Minibinder variants against an AP2 domain-containing protein

The target is an AP2 domain-containing protein from the Bacteroidota/Chlorobiota group.

Target sequence: MSDKPKNVFRIDIEPTEDNPDRHPTHGWQVRIKRQKEQYTKYFSDKRHGGREEALEKAVEYRDELLDELPEPMDPVRRSAEARSTTGVIGLNFCWKDDGSGTPKPYVQLSWLEDDDTRRSAAYSVRKWNLRRAVWKACARLHEARAEHDGEAEEVNDMFQTAFPNIKEQYEAGPDGEGLPEEDEEVMEAAA

Starting binder sequence: MIEITVEELRKLLKRFGMKNTDDDNLEMYLNFLYQIGALDYTMSEDSLENGTYWVNPDYFDPR

All structures and binding outcomes below come from computation, and none has been measured.

The first mutant is M28L, in the binder's second helix, where Met28 rests against the target's Tyr42. If tested, it is predicted to come out about level with the starting design, which remains the current lead. Leucine keeps the Tyr42 contact, so either aliphatic side chain seems able to cover that ring.

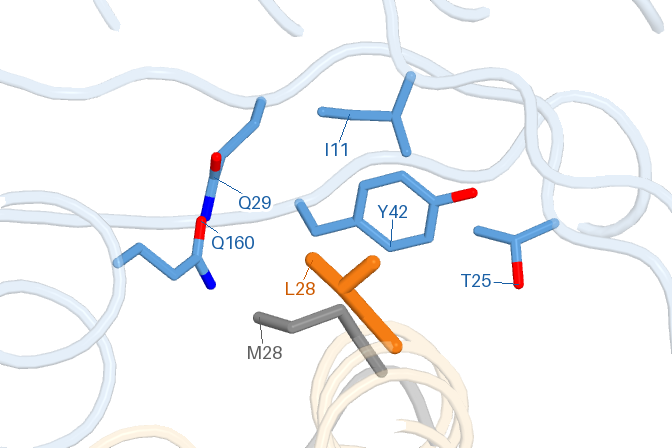
M28L near target Tyr42 and Gln29, with the old side chain gray, the new one orange and target residues blue. Only one of the repeated predictions is pictured each time, with dashes for its possible hydrogen bonds; the description keeps to bonds found in a majority of the models.

Y34I, further along that helix, replaces a tyrosine that hydrogen bonds to target Asn19 and lies against both it and Arg22. This variant is expected to engage the target about as strongly as the current lead does, and is not kept. Isoleucine touches both residues without the hydrogen bond, suggesting that the bond adds little.

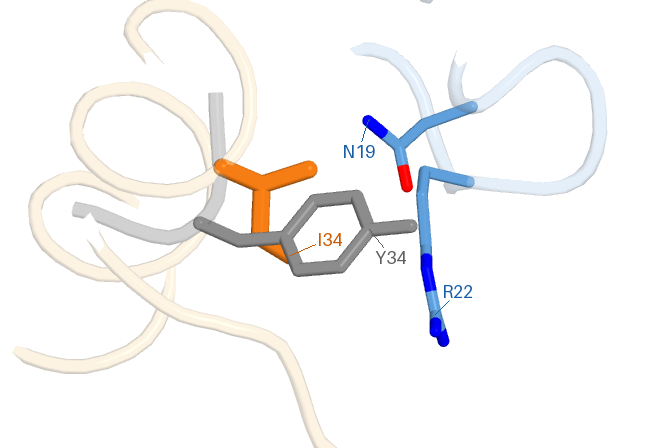
Y34I beside target Asn19 and Arg22.

F16S/G17L alters the end of the first helix. Binder Phe16 sits against target Trp135, Ala139 and Val155 and shares a backbone hydrogen bond with Val155, while Gly17 only grazes target His142 and Glu154. Upon these edits, the complex is predicted to form far less readily, and no reliable binding arrangement emerges. Serine probably leaves a hydrophobic patch uncovered, and leucine may strain the following loop, but the effects cannot be separated.

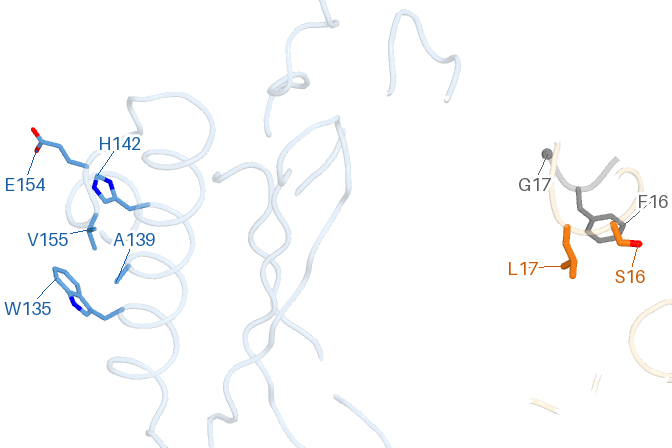
F16S/G17L among target Trp135, Ala139, His142, Glu154 and Val155.

K19Y replaces a loop lysine that forms a salt bridge with target Glu151. With tyrosine installed, the design is expected to prove an inferior binder to the current lead. Its placement on the target is uncertain, though losing a positive charge near an acidic residue is a plausible cause.

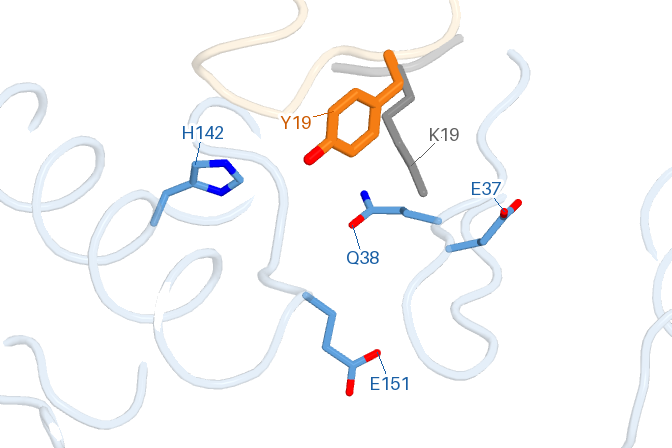
K19Y near target Glu37 and Glu151.

K19R/N31Q changes the same lysine along with binder Asn31, a second-helix residue that hydrogen bonds to target Thr25 and the His23 backbone. Bearing both substitutions, the binder is predicted to bind with roughly unchanged strength, so the current lead stays. Arginine preserves the bridge to target Glu151, consistent with charge mattering here. Glutamine lies against target Ile13 and Thr25 without the hydrogen bonds, perhaps an even trade.

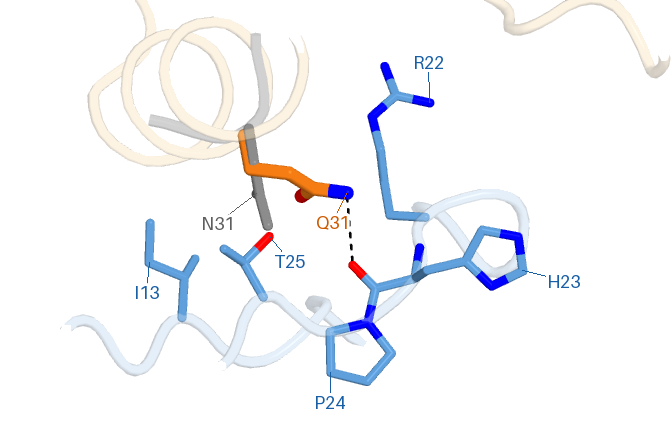
N31Q beside target Ile13, His23 and Thr25.

F16Y/M28W adds a hydroxyl to the ring facing target Trp135, Ala139 and Val155, and enlarges the residue on target Tyr42. Following these edits, modelled binding is enhanced, and this mutant becomes the current lead. Tyrosine retains the Ala139 and Val155 contacts, while tryptophan reaches beyond Tyr42 to target Ile11, Gln29 and Gln160. Binder Phe60 also settles onto target Trp135 as binder Phe32 leaves it. Either edit could account for the gain.

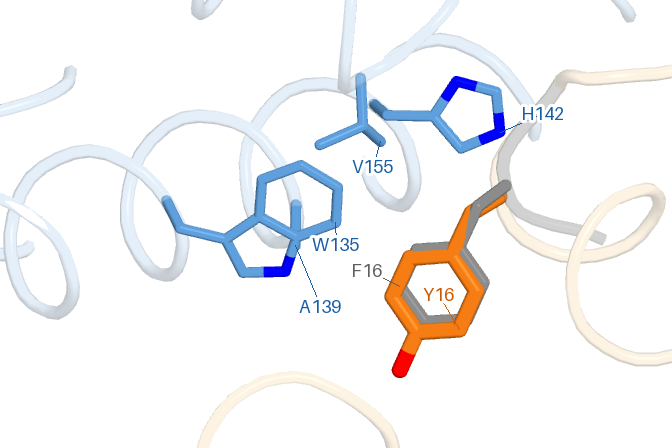
F16Y among target Trp135, Ala139, His142 and Val155.

Y16W/Y59Q enlarges the ring on target Ala139 and Val155 and replaces binder Tyr59, a loop residue lying against target Arg132 and Trp135. If tested, this mutant is expected to come out far behind the current lead. It finds no dependable position on the target. Tryptophan may be too bulky for its site, or glutamine may be a poor substitute for a ring beside Trp135.

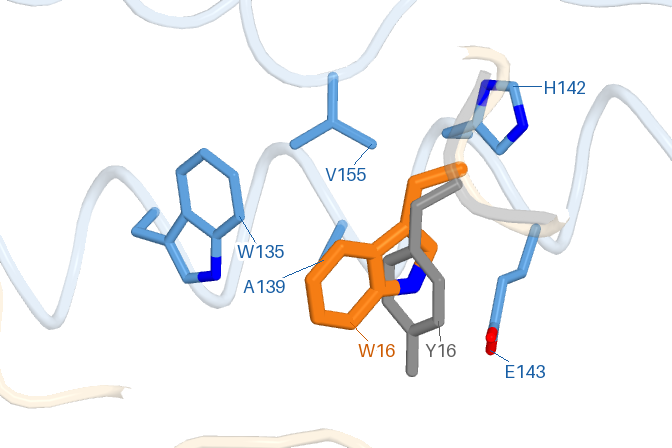
Y16W near target Trp135, Ala139, His142 and Val155.

D40E/F60A lengthens binder Asp40, a strand residue paired with target Arg22, and removes the loop phenylalanine's ring from target Trp135. This variant is predicted to engage the target far less strongly than the current lead does. Glutamate loses the salt bridge and merely brushes target Asn19, and alanine makes no lasting contact. Either loss might explain the drop.

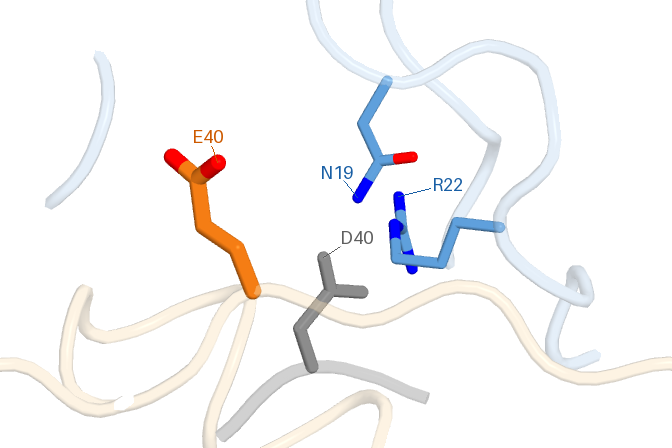
D40E beside target Asn19 and Arg22.

Y29K/D40W replaces the same aspartate together with binder Tyr29, which from the second helix hydrogen bonds to target Glu154 and touches Asn156. Upon these edits, the modelled complex forms about as readily, and the current lead is unchanged. Lysine makes a salt bridge with Glu154, and tryptophan leans on target Asn19. The bridge to target Arg22 thus looks replaceable, which casts suspicion on F60A in the previous mutant, although the new contacts could be compensating.

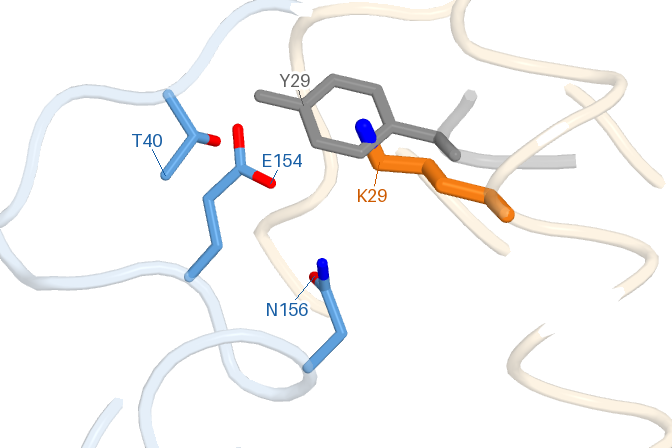
Y29K near target Thr40, Glu154 and Asn156.

D24N/F32Y makes two edits in the second helix. Binder Asp24 forms salt bridges with target Lys41 and Arg47 and a hydrogen bond with His48, while binder Phe32 nestles among target Asn156, Phe159, Gln160 and Ala190. With both edits installed, the design is predicted to prove a far inferior binder, and its bound position is unresolved. Neutralizing an acid beside basic residues could be costly, as could pushing a hydroxyl into a close-fitting site.

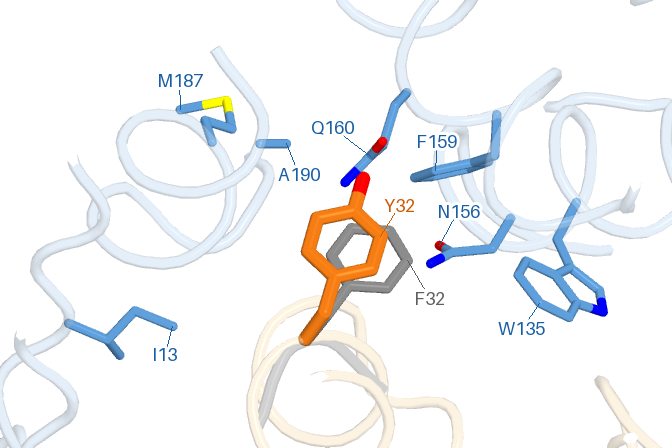
F32Y among target Asn156, Phe159, Gln160 and Ala190.

N31Q/Y59F lengthens the amide that hydrogen bonds to target Thr25 and takes the hydroxyl off the ring on target Arg132 and Trp135. Bearing these substitutions, the binder is computed to bind more strongly, and it becomes the current lead. This time glutamine hydrogen bonds to target Thr25 and the His23 backbone while also reaching Ile13. Phenylalanine keeps the old contacts and adds target Arg131. Both sites seem to fit more fully, so neither edit can take sole credit.

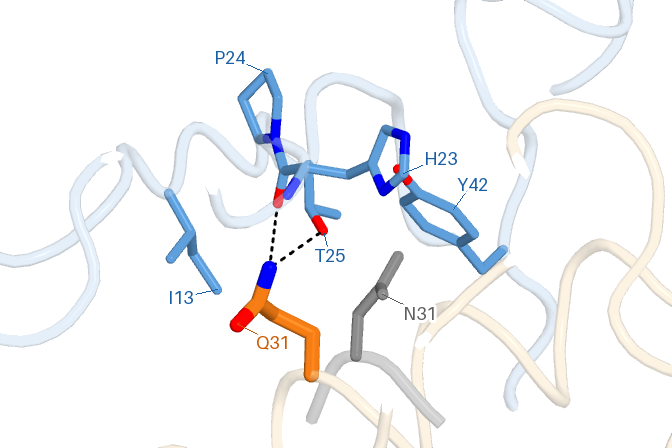
N31Q with target Ile13, His23, Pro24, Thr25 and Tyr42.

Y16F/Q31N restores two starting residues, replacing the tyrosine on target Trp135, Ala139 and Val155 and the glutamine on target Ile13, His23 and Thr25. Following these edits, predicted binding is greatly reduced. The hydrogen bonds at both positions survive, but asparagine falls short of Ile13, and neither Phe16 nor Phe60 of the binder touches Trp135. Lost packing is a possible cause, and at least one of binder Tyr16 and Gln31 appears important.

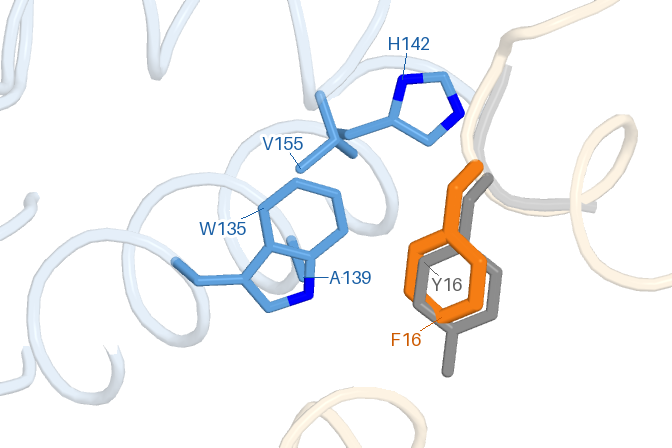
Y16F among target Trp135, Ala139, His142 and Val155.

N25T/I36F alters both ends of the second helix. Binder Asn25 hydrogen bonds to the backbone of target Tyr42, and binder Ile36 fits against target Trp135 and Phe159. If tested, this mutant is predicted to fall far behind the current lead. No convincing complex is obtained. Threonine is shorter and less suited to a helix, and phenylalanine may crowd the target's rings, so either could be responsible.

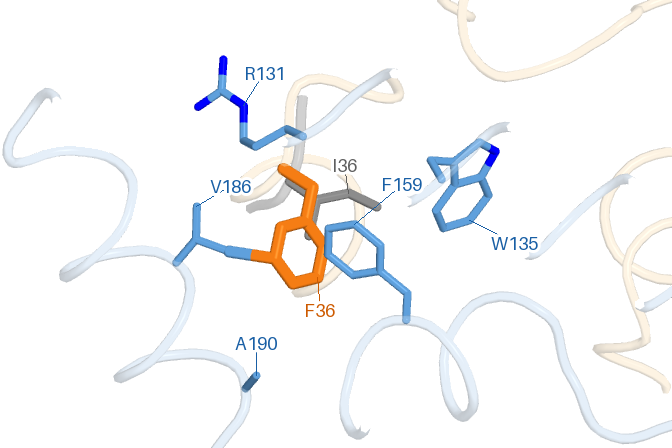
I36F near target Arg131, Trp135 and Phe159.

D23L replaces an aspartate that touches target Arg47 from the start of the second helix. This variant is expected to engage the target far less strongly than the current lead does. Leucine still touches Arg47, but binder Gln31 loses its bond to target His23, and binder Tyr29 leaves target Asn156. These shifts hardly explain so large a drop. The aspartate may help by offsetting nearby positive charge or by stabilizing the helix's first turn.

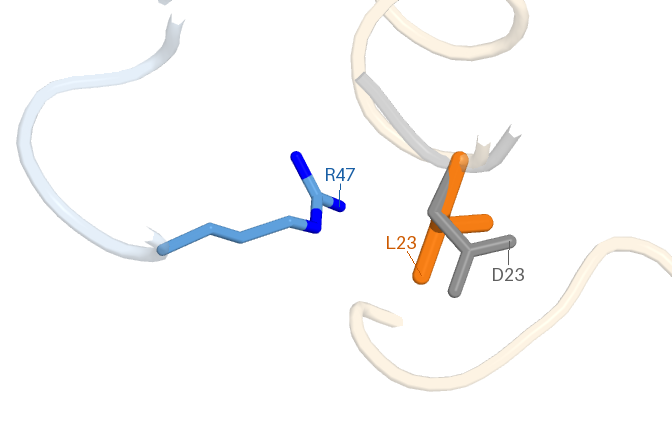
D23L beside target Arg47.

W28M returns methionine to the site where tryptophan covers target Ile11, Gln29 and Tyr42. Upon this edit, the complex is predicted to form more readily, and the mutant becomes the current lead. Methionine keeps the Gln29 and Tyr42 contacts, while binder Phe32 moves off target Asn156 and onto Ile11 and Ile13. The slimmer side chain probably makes room for that ring. This also hints that F16Y drove the earlier F16Y/M28W gain, though the surrounding sequence differs.

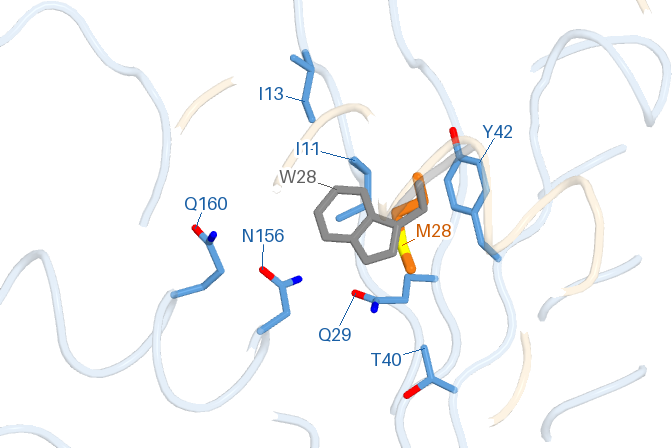
W28M among target Ile11, Ile13, Gln29 and Tyr42.

This last mutant is the best design overall. It differs from the start by F16Y/N31Q/Y59F and is predicted to bind far better, with a confidently modelled interface.

Final binder sequence: MIEITVEELRKLLKRYGMKNTDDDNLEMYLQFLYQIGALDYTMSEDSLENGTYWVNPDFFDPR

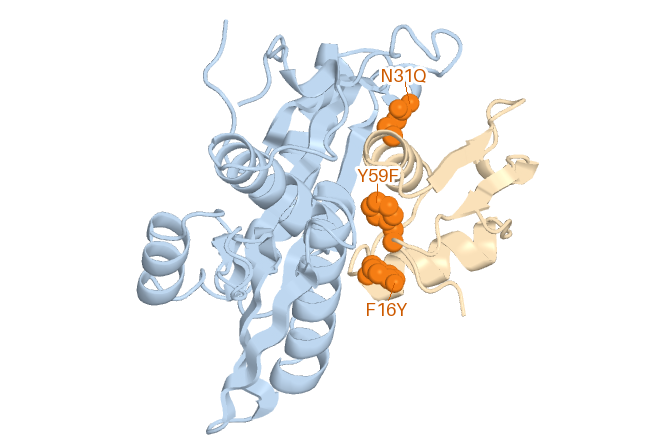
The whole final complex, with the target pale blue, the binder pale orange and the F16Y/N31Q/Y59F side chains as orange spheres.

Against this target, the predictions favor hydrophobic cover around its Trp135, supplied by binder Tyr16, Leu33, Ile36, Phe59 and Phe60. Along the target's strands, they favor a medium-sized nonpolar residue at binder position 28, phenylalanine at 32, and a glutamine at 31 that combines hydrogen bonding with packing. They also favor acids at binder positions 23 and 24 near target Arg47, asparagine at 25 to bond with the target's backbone, and a positive charge at 19. Binder position 34 accepts isoleucine, and 29 and 40 tolerate at least one joint change.

The single edits that the predictions disfavor are tyrosine at 19, leucine at 23 and tryptophan at 28. On the less direct evidence of paired edits, they also argue against removing the rings at 16, 59 or 60, placing tryptophan at 16 or phenylalanine at 36, adding a hydroxyl at 32, and neutralizing the acid at 24.